The target is ribonuclease PH from Cryobacterium, possibly a single domain of it: MNKRAVLKKIRDAAKARGLDYREVELTNHTGIVVGETRSTIGRHSEVAEGTARAFYKQFEKELGKGWWR

The starting antibody Fv, numbered sequentially along each chain, is: VH: QVQLVQSGAEVKKPGSSVKVSCKASGGSISTYSISWVRQAPGQGLEWMGWILPLFGITNYAQKFQGRVIITADESSNTAYMELNSLKSEDTAVYYCAKGPDLFDSGYYVPHNDYLDIWGQGTMVTVSS VL: DIVLTQTPLSLPVSLGDQASISCRSSQSLSSSYAKKHFHWYLQKPGQSPKLLIYKGSNRYSGVPDRFSGSGSGTDFTLKISRVEAEDLGVYFCSQEDEGGTITFGAGTKLELK

Modelled complex:
Amino acid sequence: MNKRAVLKKIRDAAKARGLDYREVELTNHTGIVVGETRSTIGRHSEVAEGTARAFYKQFEKELGKGWWR
Amino acid sequence: QVQLVQSGAEVKKPGSSVKVSCKASGGSISTYSISWVRQAPGQGLEWMGWILPLFGITNYAQKFQGRVIITADESSNTAYMELNSLKSEDTAVYYCAKGPDLFDSGYYVPHNDYLDIWGQGTMVTVSS
Amino acid sequence: DIVLTQTPLSLPVSLGDQASISCRSSQSLSSSYAKKHFHWYLQKPGQSPKLLIYKGSNRYSGVPDRFSGSGSGTDFTLKISRVEAEDLGVYFCSQEDEGGTITFGAGTKLELK
């Protein structure tokens, strides 16, 4: 999967719920903040489906259980 | 405005360790990076590494990899730099310095590496 | 790692002179990356370094407009249009490479003749 698409999905879901979204560019990672949840994803433009799903799950507190489906 | 206040001067023997503290006031250390930079007497500046407490990540200069540990305690608003296996050439003033606040931008925060506020420095002398 | 070469290492001036300090990077980063991650600092005697210019050309808050930064690619310049006594000290350039390593130049000492 494309990293930009993964991040856009999170951003769009946060916007739909009126939550603040921050995307922080780091040297080897991209940092994501949604509400009180913060996590990082690696530098590669391609993201394995399992990695993307695990990353989406980290935001379930803010975005809802299974929100990415 | 953020201020960075460092712990006092230390005298150490070769082979020992030193841990320097850097307490931030006027803002949370979780919203910016803290870098450590040293300056040996009469010499220039040498970057050692940084921590970004918001994401719990560090980046160390290769020269110090394995000898330096940079940590932060958000509850005390304090960053720490520990340097192990000290040698005489580690005699220097050690500075902490912060990067710009991550939340001063819109939803996208570009990677910024400039150091806008510096601590007063901590002299560490390593001698037998 | 990048090596930053500053010239001159010592710059004797009279007050009111123009001053120009050069910093050359050993690596050719992309032009947009190189400038975005290039900065200038001043260390006055007995003080901590202070940020002067960030991202090649932006003056930090409180820095007088007699300071200007320019350059791209591997060559960067700091200019002082009229040196004042408070400008004396050691000027350091810095740059982060694409691997996240920060390097400082050796410094240029701006001092009275």

All structures and binding changes here come from computational prediction, not from measurement.

Trial 1 makes VH S30I, F55D, S105N and G106T. S30 grazes target R38, F55 lies against target V24, L26, G31, V33 and R38 to T40, and S105 and G106 make backbone hydrogen bonds to target R22. The variant is predicted to hold on far more loosely than the starting design, with no reliable pose. Putting a charge on F55's largely nonpolar patch is a likely cause.

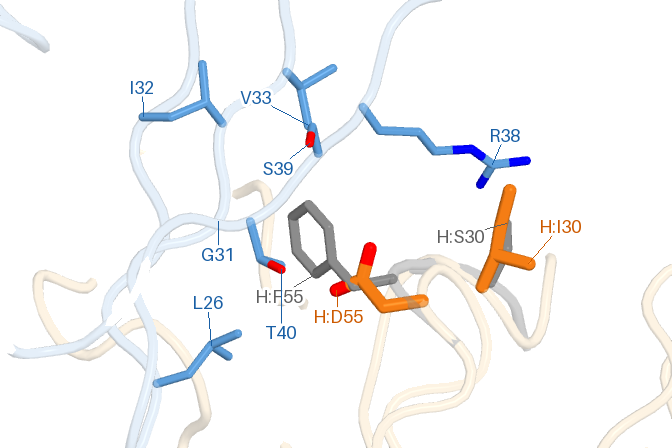
VH F55D and S30I are overlaid on the earlier pose near target L26, V33 and R38, with old side chains gray, new ones orange and the target blue. Dashes in these pictures mark polar contacts in a single prediction; the text counts only contacts that most of the models share.

Trial 2 makes VH L54F, F55I, F103L and G106T. L54 touches target R38, F55 covers the V24/V33 patch, and F103 and G106 meet target R22. Predicted binding is greatly weakened, and the complex cannot be placed confidently. Isoleucine is nonpolar but may not replace a flat ring.

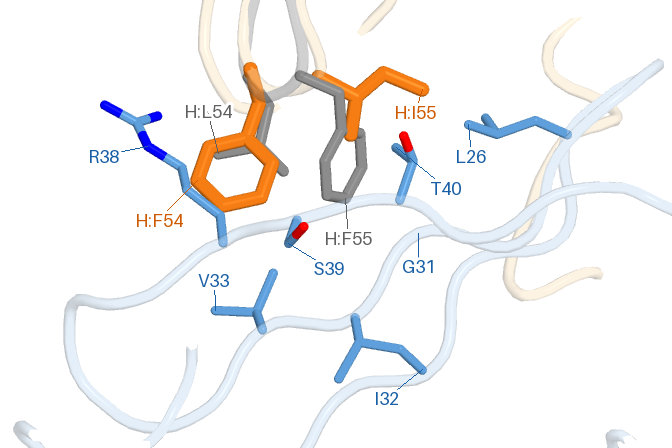
VH F55I and L54F are overlaid on the earlier pose near target V33, R38 and T40.

Trial 3 makes Y108K, P110T and H111F in VH CDR3. Y108 rests on target E23 and E25, P110 brushes E25, and H111 touches E25 and hydrogen-bonds to target T27. The mutations are predicted to be beneficial, and this becomes the best design so far. K108 forms a salt bridge with E23, T110 packs against E25, and F111 touches target L26 and pairs its backbone with E25. Charge complementarity and longer pairing along the target strand probably outweigh a few contacts lost at VH F55 and G106.

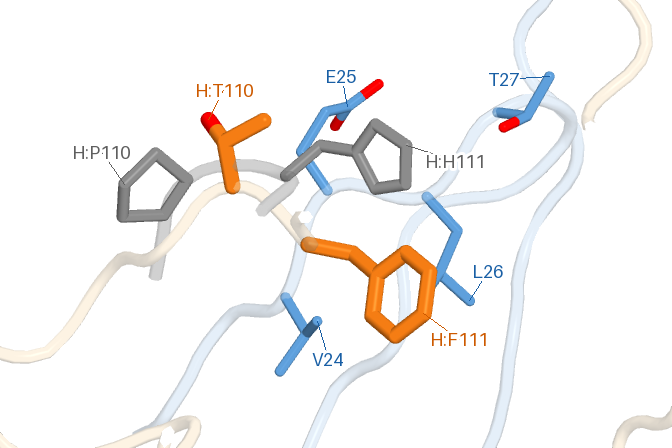
VH H111F and P110T are shown with target V24 to T27.

Trial 4 makes VH F55V and K108R with VL E96K. F55 spans target V24, G31 to V33, R38 and T40, K108 pairs with target E23, and E96 skims target T27. The modelled interaction is much weaker. R108 keeps the salt bridge and K96 hydrogen-bonds to T27, but V55 reaches only G31, suggesting that valine is too small for the patch.

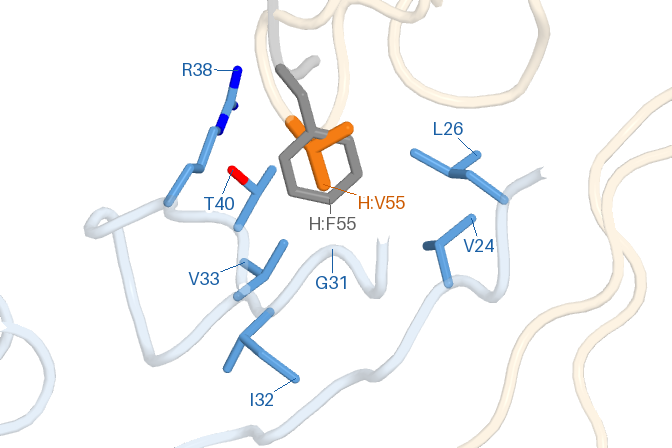
VH F55V is shown with target V24, G31, V33 and R38.

Trial 5 makes VH L102I, F103K and G106I with VL G99P. L102 and F103 share target V24, F103 and G106 reach target R22, and G99 lies at the edge of target T27. The model suggests a far weaker binder and gives no dependable pose. A lysine beside R22 may be repelled, and replacing glycines may strain the loops.

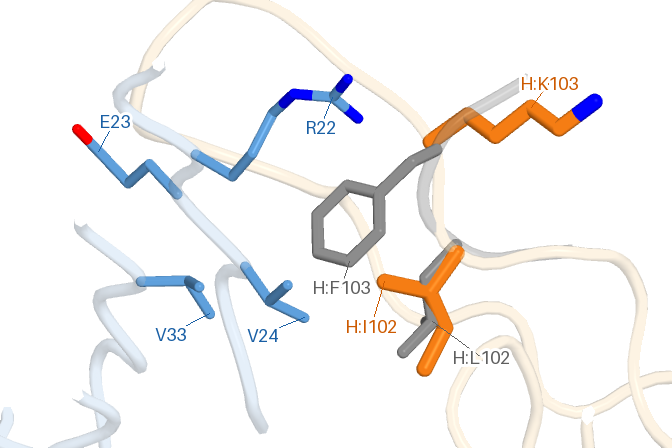
VH F103K and L102I are overlaid on the earlier pose near target R22 and V24.

Trial 6 makes VH S30I, Y107F and T110I. S30 grazes target R38, Y107 lies against target R11 and Y21 while pairing its backbone with E23, and T110 touches target E25. The variant is predicted to hold on about as tightly as the best design so far, and is not kept. F107 retains the tyrosine's contacts, so the hydroxyl seems dispensable. I110 only brushes E25, and VH L102 slips off target V24.

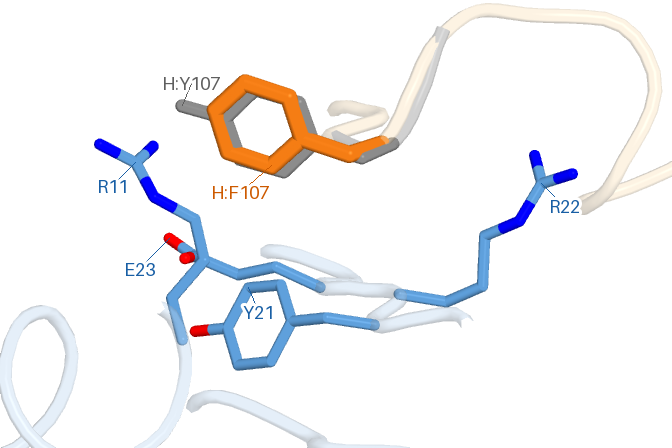
VH Y107F is shown with target R11, Y21 and E23.

Trial 7 makes VH L54R, F103Y, Y107V and V109I. L54 touches target V33 and R38, F103 touches R22 and V24, Y107 covers R11 and Y21, and V109 pairs its backbone with E23 and E25. Predicted binding drops sharply, leaving no trustworthy pose. Placing an arginine against R38 and removing the ring at 107 are both plausible causes.

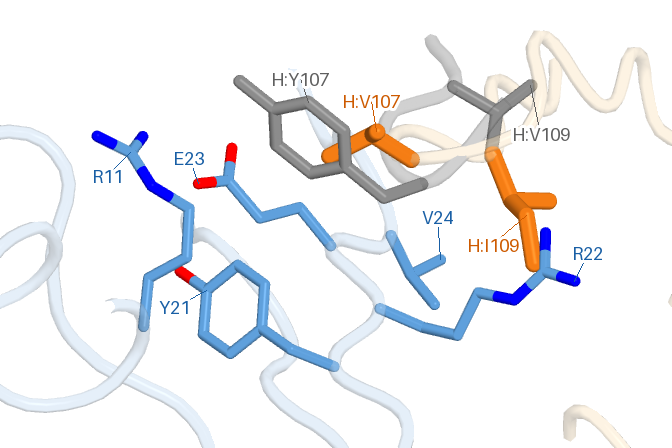
VH Y107V and V109I are shown with target R11, Y21, E23 and V24.

Trial 8 makes VH L52W, L54D, F55V and F111M. L52 and F111 contact target L26, while L54 and F55 share target V33 and R38. The set is predicted to be very harmful, and the pose is uncertain. Too much of the nonpolar contact surface changes to single out one mutation.

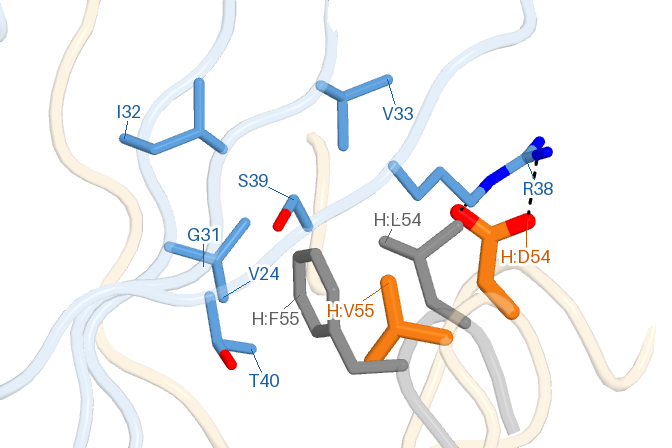
VH F55V and L54D are shown with target V24, V33 and R38.

Trial 9 makes VH I57L, F103L and D104G with VL D97G. I57 skims target L26 and T40, F103 rests on target R22 and V24, and neither aspartate makes steady contact. The modelled interaction is strengthened, giving a new best design so far. L103 stays against R22, and both it and G104 make backbone hydrogen bonds to that residue, although VH L54 loses its bond to target R38. Glycine may let the loop turn closer to the strand. L57 remains peripheral, and G97 makes no steady contact.

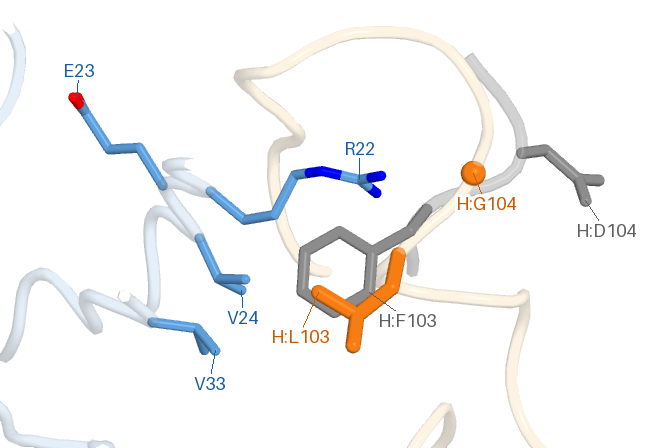
VH F103L and D104G are shown with target R22 to V24 and V33.

Trial 10 makes VH F55Y, L57P and F111N. F55 fills the target's V24/V33 patch, L57 brushes target L26, H29 and T40, and F111 meets E25 and L26. This appears to be a much weaker binder in the model, with no settled pose. The patch may not accommodate a hydroxyl, but proline could also distort CDR2, and asparagine is a poor partner for L26.

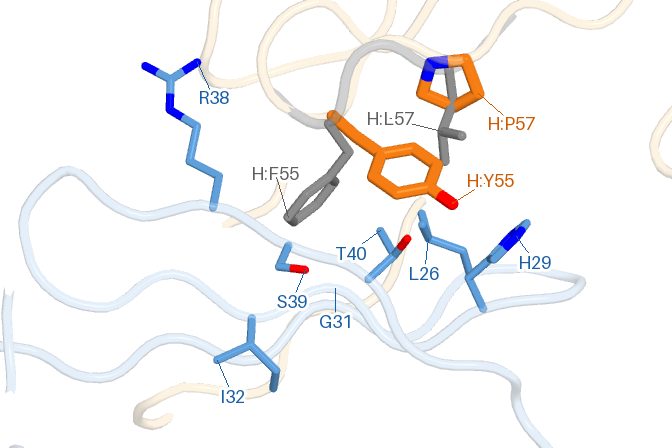
VH F55Y and L57P are overlaid on the earlier pose near target L26, H29 and T40.

Trial 11 makes VH L52D, L54M, L103D and G104A. L52 touches target L26, L54 touches V33 and R38, and L103 and G104 bond to R22. The variant is predicted to hold on far more loosely, without a credible pose. A carboxylate beside L26, or lost flexibility at 104, could be responsible.

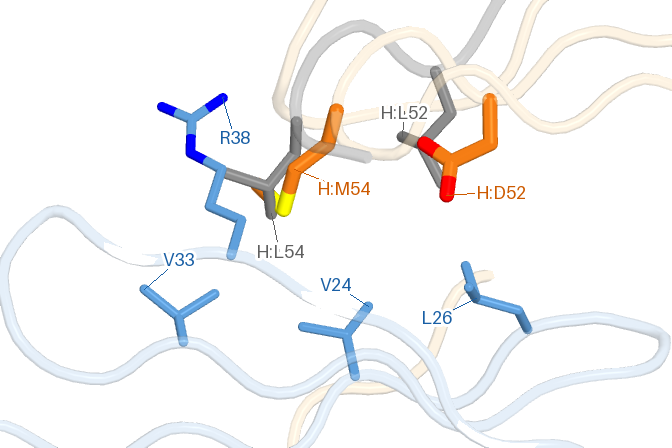
VH L54M and L52D are shown with target L26, V33 and R38.

Trial 12 makes VH F55A, L102R and G104I with VL G100H. F55 and L102 flank target V24, G104 bonds to target R22, and G100 skims target T27. Predicted binding is severely weakened, and no clear pose emerges. Alanine and arginine probably strip V24 of its nonpolar cover.

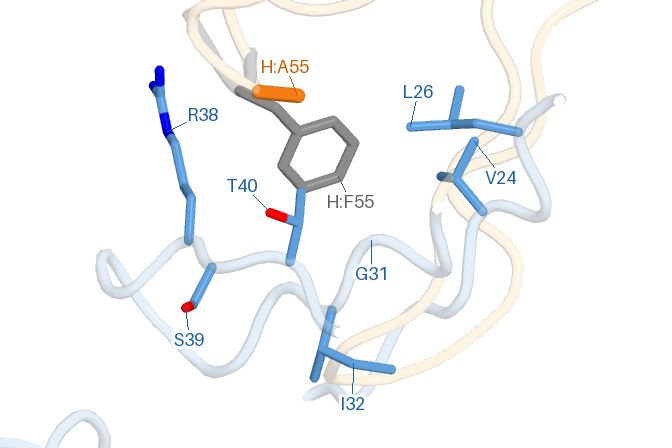
VH F55A is overlaid on the earlier pose near target V24, L26 and R38.

Trial 13 makes VH F55Q, G104W and G106E with VL G100Y. F55 sits on the target's V24/V33 patch, G104 and G106 lie by target R22, and G100 is near target T27. The mutations are predicted to do major harm, and the docking is unreliable. A polar amide on the patch and bulk in place of glycines are both suspect.

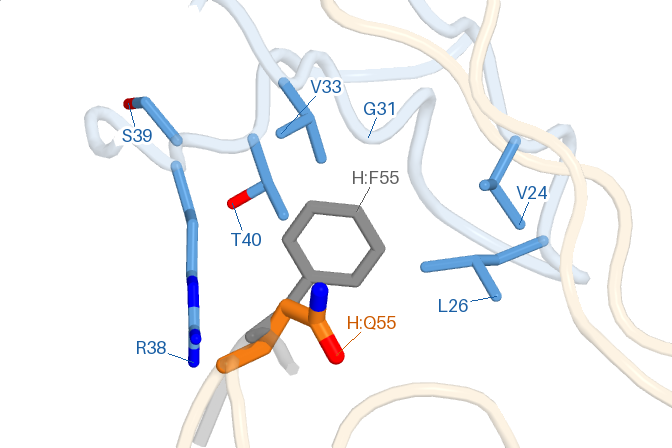
VH F55Q is overlaid on the earlier pose near target V24, V33 and R38.

Trial 14 makes VH L54Y, F55W and L103D. L54 contacts target V33 and R38, F55 reaches from V24 across to T40, and L103 holds R22. The modelled interaction is weakened. Y54 reaches R22, while W55 keeps V24, G31 and V33 and gains E23, but leaves L26 and R38 to T40. D103 makes no steady contact, and the VH E74 salt bridge to R38 and the G104 bond to R22 disappear. The larger rings seem to shift the binder.

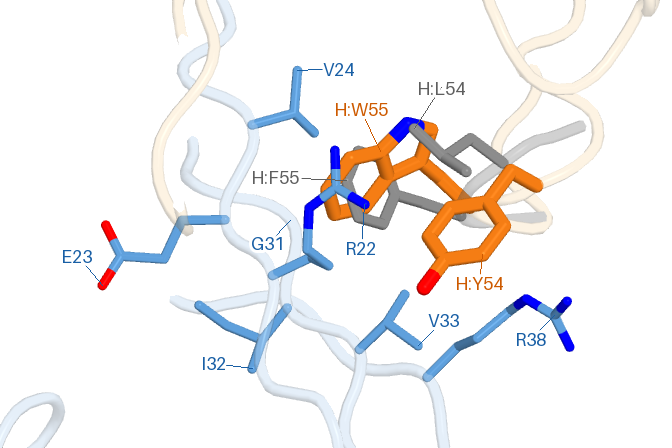
VH F55W and L54Y are shown near target R22, V24, V33 and R38, with the old binder overlaid on the new pose.

Trial 15 makes VH P53L, Y107N and F111V. P53 grazes target R38, Y107 lies against R11 and Y21 and hydrogen-bonds to R11, and F111 meets E25 and L26. The prediction is for a far weaker binder. V111 keeps those contacts and N107 still pairs its backbone with target E23, but the R11 and Y21 contacts vanish. The missing ring is a likely cause, though L53 also drifts from R38 and VH V109 leaves target V24.

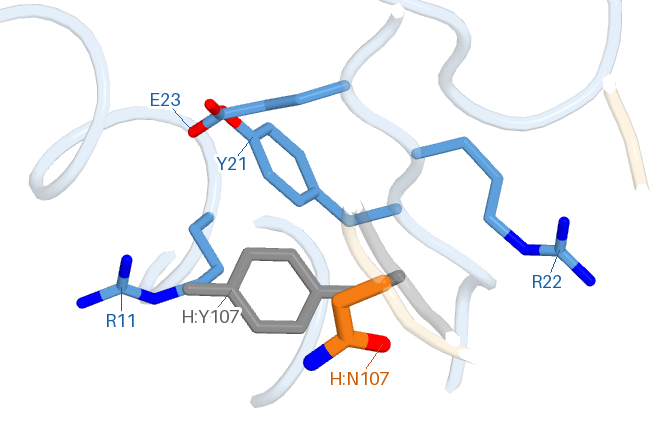
VH Y107N is shown with target R11, Y21 and E23.

Trial 16 makes VH L54W, F55D, Y107V and T110N. L54 and F55 cover target V33 and R38, Y107 covers R11 and Y21, and T110 touches E25. The variant is predicted to grip much more loosely, and its placement is unresolved. Losing the rings at both 55 and 107 probably removes two anchors at once.

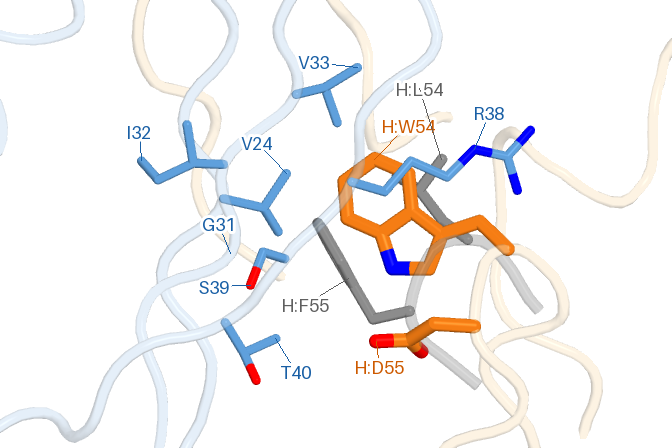
VH F55D and L54W are overlaid on the earlier pose near target V24, V33 and R38.

Trial 17 makes VH T31S and L52I with VL S32K and E96M. L52 touches target L26, E96 skims target T27, and the other two make no steady contact. Predicted binding improves, and this becomes the best design so far. M96 and VH F111 now pack against T27 and VH L54 regains its backbone bond to target R38, while I52 eases off L26 and VH V109 off V24. Methionine may suit T27's methyl group better than glutamate does. The contacts show no role for S31 or K32.

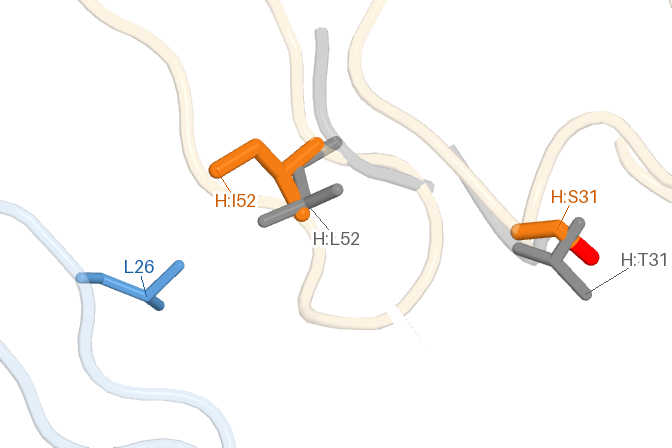
VH L52I and T31S are shown with target L26.

Trial 18 makes VH F55M, L57W and L102W. F55 fills the target's V24/V33 patch, L57 touches target H29, and L102 touches V24. The set is predicted to be strongly harmful. M55 keeps only V24, G31 and R38, W57 moves onto L26, G31 and T40, and W102 makes no steady contact. The VH E74 salt bridge to R38 also breaks. Bulk nearby apparently cannot make up for the original fit.

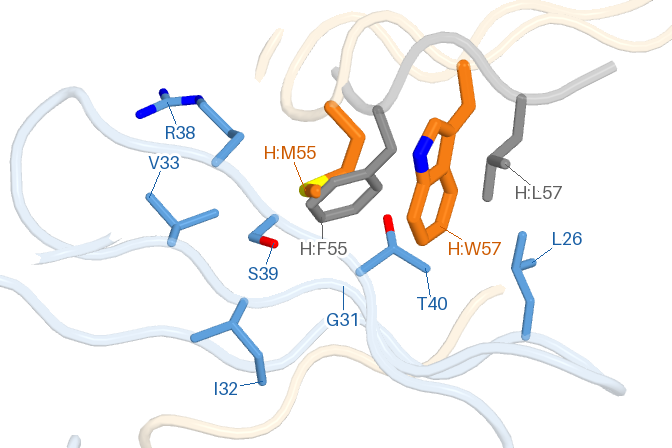
VH F55M and L57W are shown with target L26, G31, R38 and T40.

The best design overall comes from trial 17 and carries the mutations of trials 3, 9 and 17. It is predicted to bind far better than the start, with a confidently modelled interface: VH: QVQLVQSGAEVKKPGSSVKVSCKASGGSISSYSISWVRQAPGQGLEWMGWIIPLFGLTNYAQKFQGRVIITADESSNTAYMELNSLKSEDTAVYYCAKGPDLLGSGYKVTFNDYLDIWGQGTMVTVSS VL: DIVLTQTPLSLPVSLGDQASISCRSSQSLSSKYAKKHFHWYLQKPGQSPKLLIYKGSNRYSGVPDRFSGSGSGTDFTLKISRVEAEDLGVYFCSQMGEGGTITFGAGTKLELK

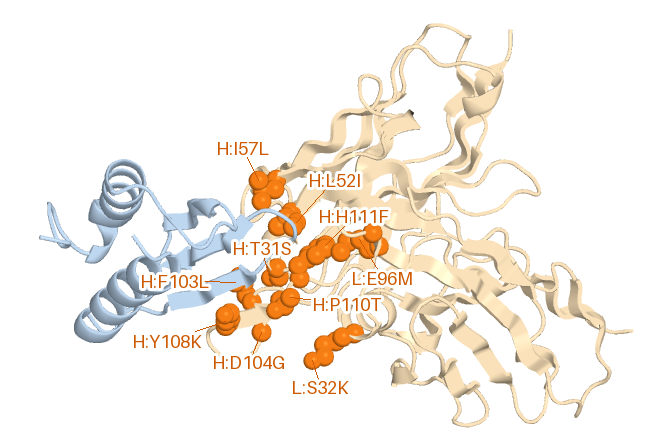
The final complex has the target in pale blue, the binder in pale orange and the side chains that differ from the start as orange spheres.

The predictions favor a binder that runs VH CDR3 along the target's R22 to E25 strand, with backbone hydrogen bonds from G104, V109 and F111. Along that loop they favor an aromatic ring at 107 against target R11 and Y21, a positive side chain at 108 for E23, and nonpolar residues at 102, 103 and 111 for V24, the stem of R22 and L26. VL M96 adds packing against target T27.

On the neighboring patch of target V24, L26, G31, V33 and T40, they favor phenylalanine at VH 55, with L54 and framework E74 holding target R38. Every variant that replaces F55 is predicted to bind more weakly, whether the substitute is smaller, larger or polar. They also disfavor removing the ring at VH 107, putting charges at VH 52, 54, 102 or 103, and enlarging VH G104 or G106. Since no mutation is tested alone, these preferences rest on recurring patterns and modelled contacts.